Researcher: How does the starting nanobody sit on its target, a high-potential iron-sulfur protein from Pseudomonadota?

The target sequence: MTQITRRTFVGVSAATIGTALIARVSHAQEIVSNDNATAVAMGYVADHTTVDTAKWTKKAAPGGENQKCTSCSIYQRLDDDYGLCPIFVGKRVHANGWCNGWVA

The starting nanobody: EVQLVESGGGLVQPGGSLRLSCAASGFTDIVLSDHWVRQAPGKGLEWIGRIREGEPIKYAPSLKSLVTISRDNSKNTLYLQMNSLRAEDTATYYCVRLTEDEEGGQEFHWGQGTTVTVSS

Here is the predicted structure of the unmutated complex.
């Protein structure tokens, strides 16, 4: 044991551990909002059944009824309700959502 | 510690070709997939394709005939070959890596991007 100070551990202190743990295990990333600029640009909706198919013709195509985040090749599931998508940096997306970035 | 560094961007004429590279270093977690993504000025992000071990490489259908993704494991480097470039291919191109840690936590890692400008 080479560290002798009351409040000093090699690379760790109680306050540092607490702060790092809070920052690391704190709340999940924010859920993407429908008003987010990327969400607007990509036509993101939290419920794929509400997509305006007159505007978003990818969703209107045959088989479009099956397009949602959970069927998208770039979606990574976190839980039953939300996942990650590289298109929405730092945000969670709804599992049943959709955007024009959808890829089979 | 972990790092993804894209290179190979620049100015190219319409109809030209370009190969982008992404050098990865410092990764110790399990690598689940590597991706190419791009962002044109003033536009949202567009996924280009994915390489995942044990699976065929997957491409965005609109780009499938124009791009080829490859990986050199000995150099820990991902490549994007682009052909028949058009003005709409002007964008910043990013490599993106999905990892899984020992607790099962998953995270996307992004490079800084390399810019391709297609202009006559």
């Amino acid at each position: 044991m080479t560290q002798i100070t009351r409040r000093t551990f090699v690379g760790v202190s109680a306050a540092t551990i607490g702060t790092a743990l809070i920052a690391r295990v704190s709340h999940a990333q924010e859920i993407v909002s429908n008003d987010n600029a990327t969400a607007v640009a990509m036509g993101y909706v939290a419920d794929h059944t509400t997509v305006d198919t007159a505007k978003w013709t990818k969703k209107a195509a045959p088989g479009g009824e099956n397009q949602k985040c959970t069927s998208c090749s770039i979606y990574q599931r976190l839980d039953d309700d939300y996942g990650l998508c590289p298109i929405f940096v730092g945000k969670r997306v709804h599992a049943n959502g959709w955007c024009n970035g959808w890829v089979a | 510690e972990v790092q993804l560094v894209e290179s190979g961007g620049g100015l190219v004429q319409p109809g030209g070709s370009l190969r982008l590279s992404c050098a990865a270093s410092g990764f110790t977690d399990i690598v689940l997939s590597d991706h190419w993504v791009r962002q044109a000025p003033g536009k949202g992000l567009e996924w280009i394709g994915r390489i995942r071990e044990g699976e065929p490489i997957k491409y965005a259908p609109s780009l499938k005939s124009l791009v080829t993704i490859s990986r050199d494991n000995s150099k820990n480097t991902l490549y994007l070959q682009m052909n028949s470039l058009r003005a709409e291919d002007t964008a910043t191109y990013y490599c993106v890596r999905l990892t899984e840690d020992e607790e099962g936590g998953q995270e996307f890692h992004w490079g800084q991007g390399t810019t391709v400008t297609v202009s006559s």

Modeller: Every structure and binding verdict here comes from computation, not measurement. Numbering runs sequentially along each chain. In the binder's CDR3, Phe108 rests on target Leu84, Cys85 and Pro86, while Leu98 and Gln106 meet target Gln76, the latter with a hydrogen bond. In CDR2, Arg50 and Lys58 hydrogen-bond to target Ser73, and Lys58 also to the backbone of target Ala104. Framework Leu45 covers target Ile87, Trp47 covers target Ile74 and Val103, and Trp110 covers target Val89.

Researcher: Would K58H, Q106H and F108M strengthen the binder's grip?

Modeller: No, the predicted grip is far weaker. Two hydrogen-bonding side chains and an aromatic ring are replaced together, and no reliable pose emerges to apportion blame.

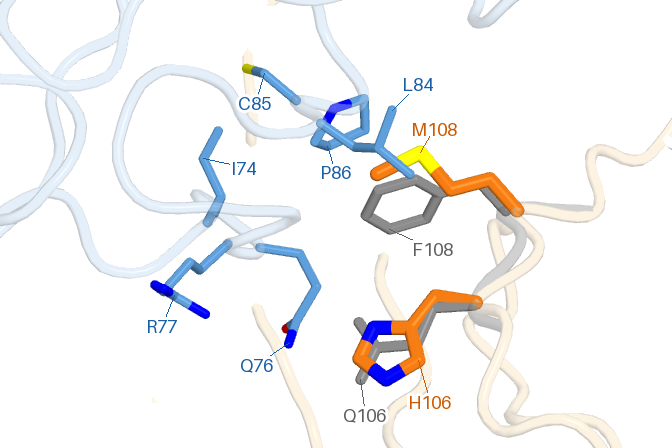
F108M and Q106H overlaid on the parent pose near target Gln76 and Pro86, with old side chains gray, new ones orange and target residues blue. Here and below, any dashes link polar atoms that lie close in one sampled model; the description keeps to bonds found in a majority of the models.

Researcher: Is the mutant with R50S, L98V and F108H an improvement?

Modeller: No, a predicted regression. Its placement is uncertain, but shorter side chains may fall short of target Ser73 and Gln76, and histidine is more polar than the phenylalanine that covered target Pro86.

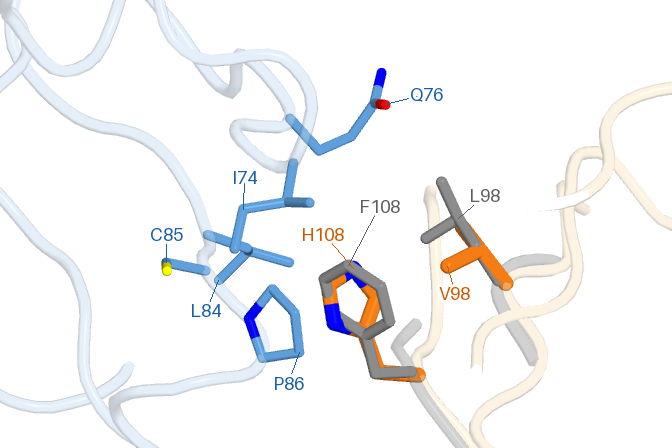
F108H and L98V overlaid on the parent pose near target Gln76 and Pro86.

Researcher: How does F108L alone affect recognition of the target?

Modeller: Predicted recognition suffers badly, with no dependable pose. Leucine is still hydrophobic, which suggests that target Leu84, Cys85 and Pro86 need the ring's broad, flat face.

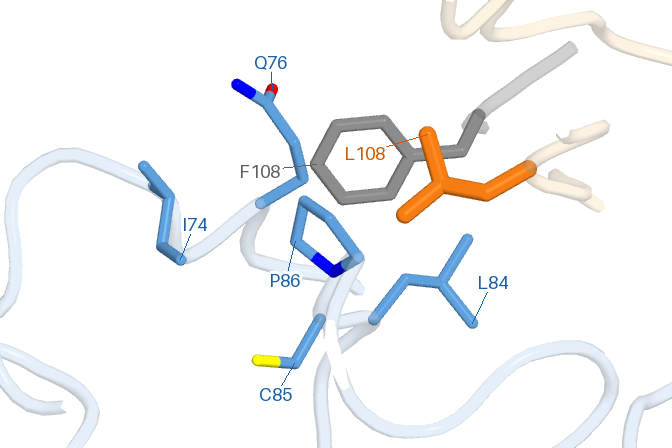
F108L beside target Leu84, Cys85 and Pro86.

Researcher: Would L98V, Q106F and F108I tighten binding?

Modeller: No, modelled binding is much weaker, and the mutant cannot be placed with confidence. Phenylalanine cannot reproduce Gln106's hydrogen bond to target Gln76, and position 108 again loses its ring. Either could contribute.

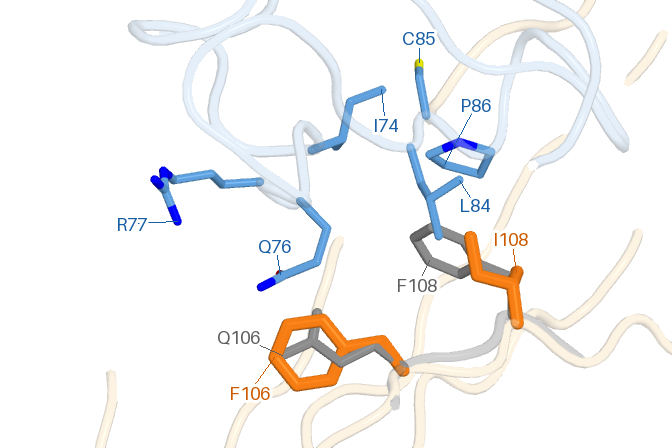
Q106F and F108I overlaid on the parent pose near target Gln76 and Leu84.

Researcher: Does I30R improve binding?

Modeller: Yes, a large predicted improvement, and this mutant becomes the parent sequence. Neither isoleucine nor arginine at this CDR1 position keeps contact with the target, so the contacts do not explain the gain.

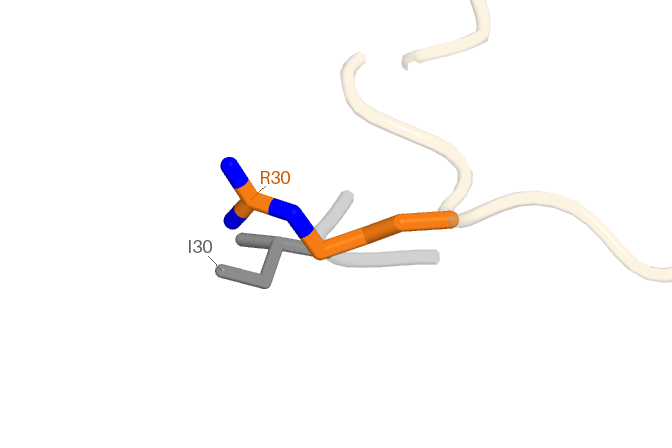
I30R, with no target residue close enough to draw.

Researcher: What do G104T, G105S and F108W do to recognition?

Modeller: It is predicted to suffer greatly, leaving no clear pose. Neither CDR3 glycine steadily touches the target, but replacing them could restrict the loop, and tryptophan may be too bulky against target Leu84 and Pro86.

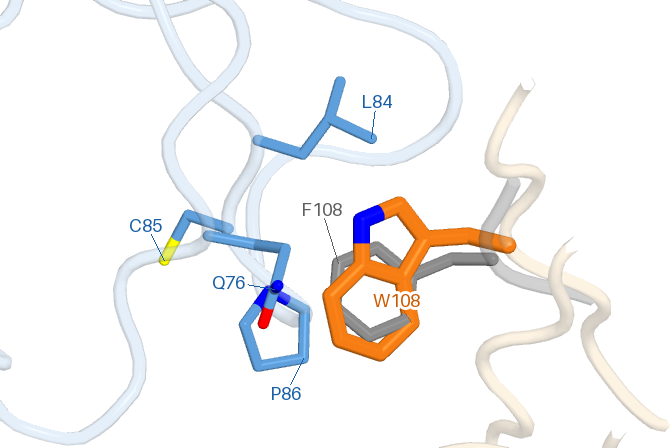
F108W overlaid on the parent pose near target Leu84, Cys85 and Pro86.

Researcher: Would S33N, E100A and G105V strengthen the grip?

Modeller: Yes, predicted binding strengthens, and all three join the parent sequence. In CDR1, Asn33 now grazes target Gln76, while CDR3 positions 100 and 105 still make no lasting contact. Elsewhere, binder His35 gains packing on target Ile74, and Gln106 a hydrogen bond to the backbone of target Arg77. No single substitution can take the credit.

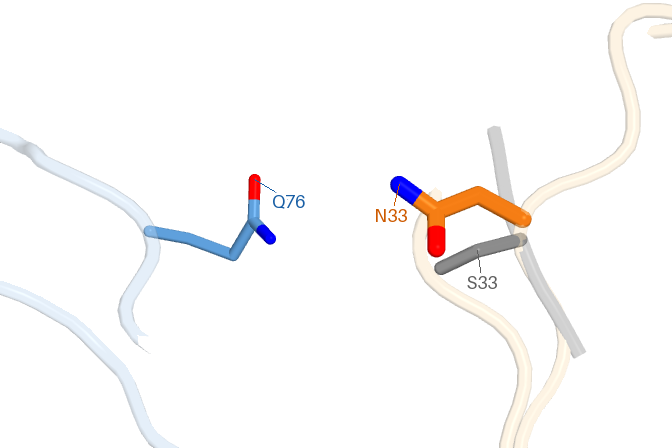
S33N beside target Gln76.

Researcher: Is R50Y an improvement?

Modeller: No, computed binding is about the same, so the parent sequence stays. Tyrosine trades a backbone hydrogen bond with target Ser73 for packing on target Ser73 and Ile74. Binder Lys58 gains a bond to that serine, while Gln106 loses its bond to target Arg77. These changes may cancel.

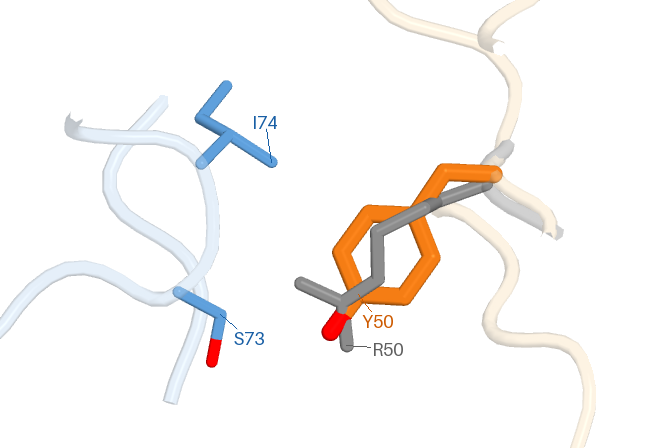
R50Y beside target Ser73 and Ile74.

Researcher: How do N33M, R52N and V96D affect recognition?

Modeller: Predicted recognition falls sharply, with no trustworthy pose. Binder Asn33 and Arg52 only brush target Gln76, as Val96 does target Pro86. Placing a charge beside that nonpolar proline is one plausible cost.

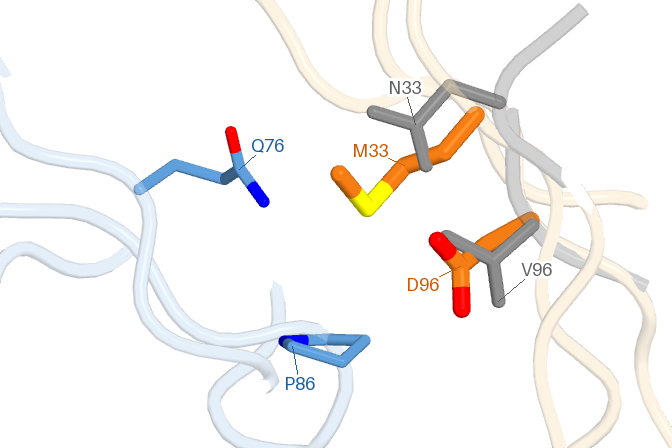
V96D and N33M overlaid on the parent pose near target Gln76 and Pro86.

Researcher: Would R52Y, L98Y and F108Y give a firmer hold?

Modeller: No, a far weaker one is expected. Tyr98 still meets target Gln76, but positions 52 and 108 no longer do, though Tyr108 keeps its other partners. Binder Trp110 loses its packing on target Pro86. New contacts, including a salt bridge from binder Glu103 to target Arg24, do not compensate, perhaps because the tyrosines crowd the central packing.

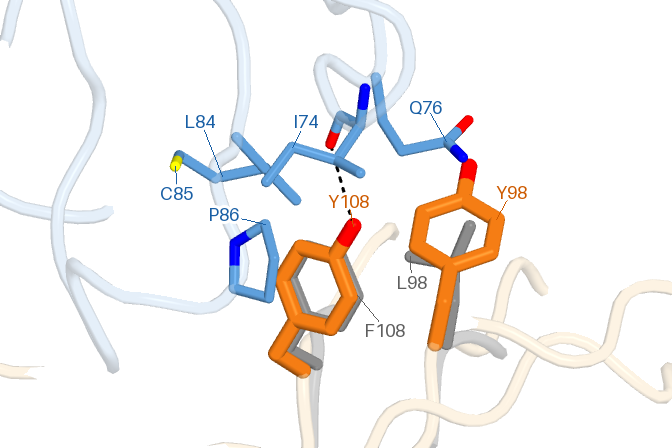
F108Y and L98Y beside target Gln76, Leu84 and Pro86.

Researcher: Does the mutant with H35F, R50N and L98S bind better?

Modeller: No, it is a large predicted regression, and its pose is unresolved. The original side chains meet target Ile74, Pro86, Ser73 and Gln76, so several neighbouring contacts may be disturbed at once.

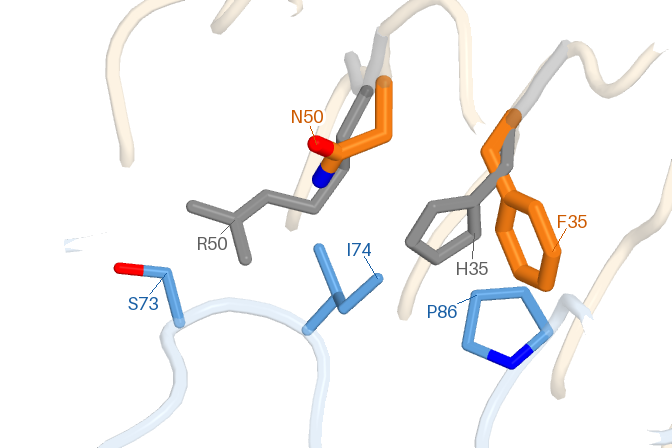
H35F and R50N overlaid on the parent pose near target Ser73, Ile74 and Pro86.

Researcher: What happens to recognition with N33Y, V96L and F108L?

Modeller: It suffers heavily in the prediction, with no convincing pose. Larger residues replace light contacts with target Gln76 and Pro86, but F108L, already damaging alone, may be explanation enough.

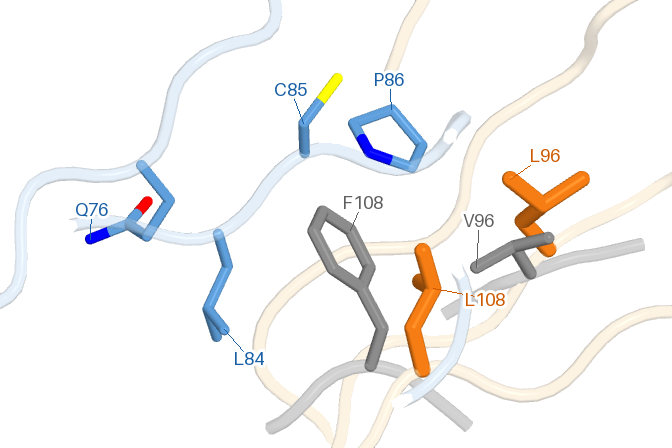
F108L and V96L beside target Gln76, Leu84 and Pro86.

Researcher: Would Q106M strengthen the grip?

Modeller: No, the modelled grip weakens greatly. Methionine lies against target Gln76 and Leu78 but lacks the amide to bond with the backbone of target Arg77, and binder His35 comes off target Ile74. R50Y loses that same bond without penalty, so the bond is probably only part of the reason.

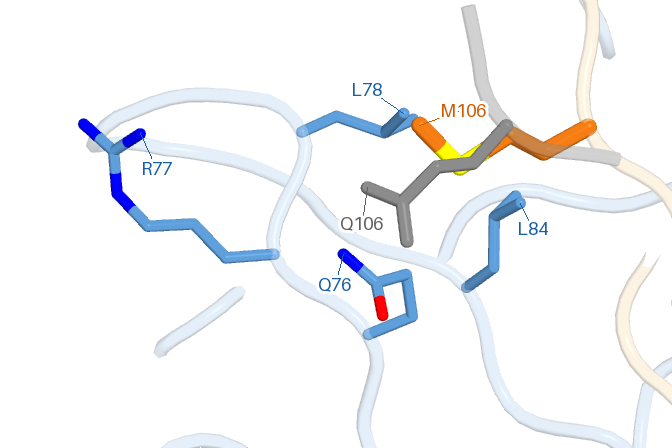
Q106M beside target Gln76, Arg77 and Leu78.

Researcher: Does F108I represent an improvement?

Modeller: No, a severe predicted regression, without a reliable pose. Like leucine, branched isoleucine seems unable to replace a ring spanning target Gln76, Leu84, Cys85 and Pro86.

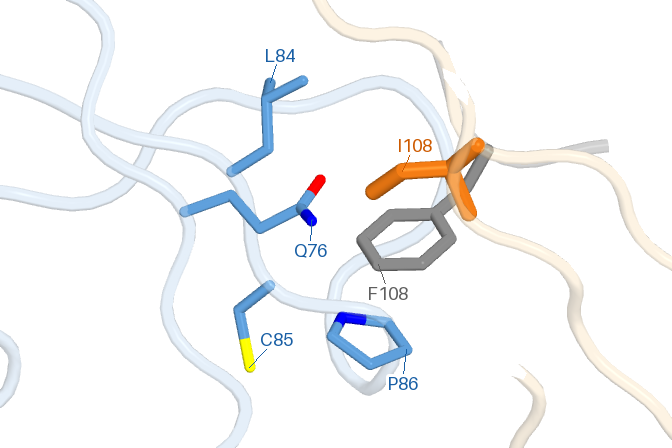
F108I beside target Gln76, Leu84, Cys85 and Pro86.

Researcher: Could you explain the effect of H35I on recognition?

Modeller: Predicted recognition is far poorer. This CDR1 histidine touches both target Ile74 and Pro86, whereas isoleucine keeps only the former. The binder shifts, losing hydrogen bonds from Leu45 to target Thr38 and from Gln106 to target Arg77, so histidine may help set its orientation.

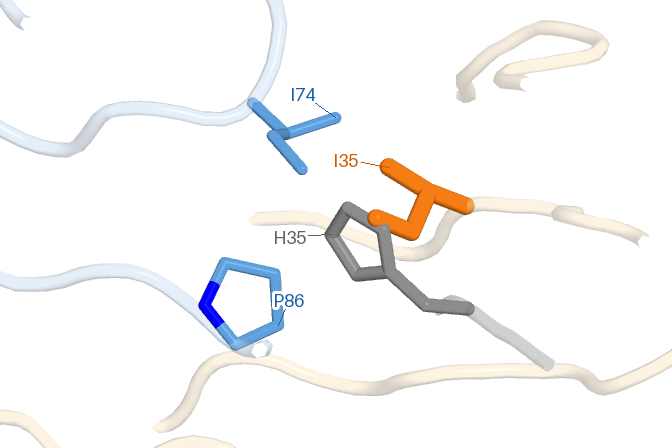
H35I beside target Ile74 and Pro86.

Researcher: Would R50G, L98R and F108M tighten binding?

Modeller: No, computed binding is much weaker, and the placement is uncertain. Glycine removes the side chain that bonds to target Ser73, arginine brings charge near target Gln76, and methionine replaces the ring. Their separate effects are unknown.

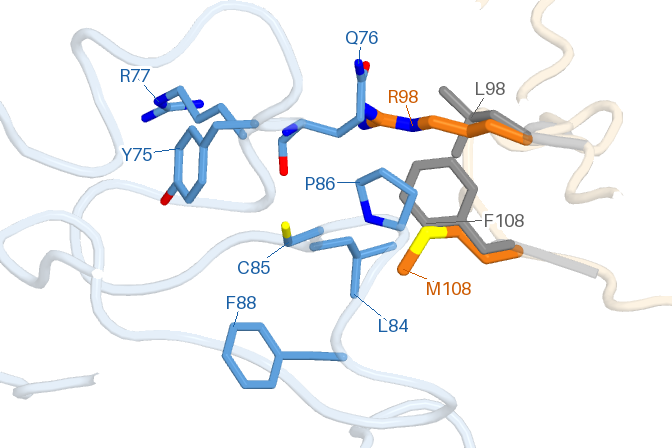
F108M and L98R overlaid on the parent pose near target Gln76, Leu84 and Pro86.

Researcher: Is the mutant with D29E, N33G and A100E an improvement?

Modeller: No, a predicted regression. Binder positions 29 and 100 have no stable contact before or after. Gly33 gives up the light touch on target Gln76, and Gln106 loses its bond to target Arg77, hinting that peripheral residues help position CDR3.

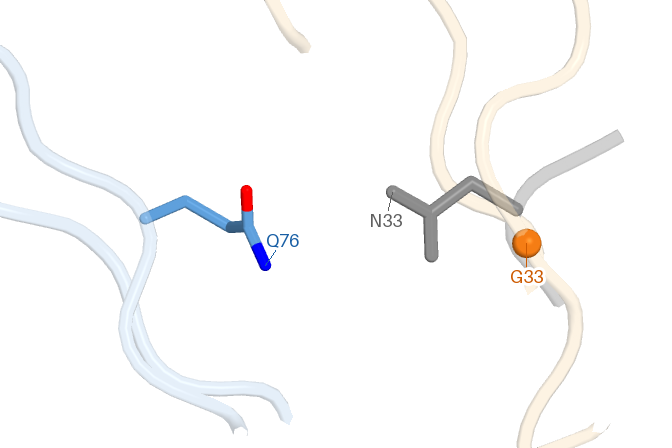
N33G beside target Gln76.

Researcher: Which design comes out best overall?

Modeller: The one carrying I30R, S33N, E100A and G105V, which is predicted to bind far better than the start and has a confidently modelled interface.

Its sequence: EVQLVESGGGLVQPGGSLRLSCAASGFTDRVLNDHWVRQAPGKGLEWIGRIREGEPIKYAPSLKSLVTISRDNSKNTLYLQMNSLRAEDTATYYCVRLTADEEGVQEFHWGQGTTVTVSS

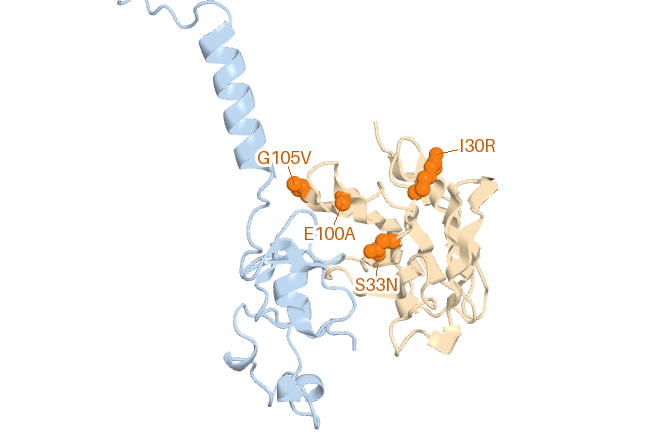
The final complex, with the target pale blue, the binder pale orange and side chains that differ from the start as orange spheres.

Researcher: What does this target want from a binder?

Modeller: The predictions favor close packing around target Pro86, with hydrogen bonds to the surrounding backbone. On the binder, that means phenylalanine at 108, histidine at 35 bridging target Ile74 and Pro86, and glutamine's polar amide at 106 beside target Arg77. Framework Val37, Leu45, Trp47 and Trp110 supply the hydrophobic surround. Binder Leu98 and Lys58 also make contacts, though neither is changed alone, and position 50 accepts arginine or tyrosine against target Ser73.

They disfavor leucine or isoleucine at 108, isoleucine at 35 and methionine at 106, and every combination replacing Phe108 also fares worse. The favored course is to preserve this core and vary the loop positions outside it, where Arg30 and the combination of Asn33, Ala100 and Val105 improve predicted binding.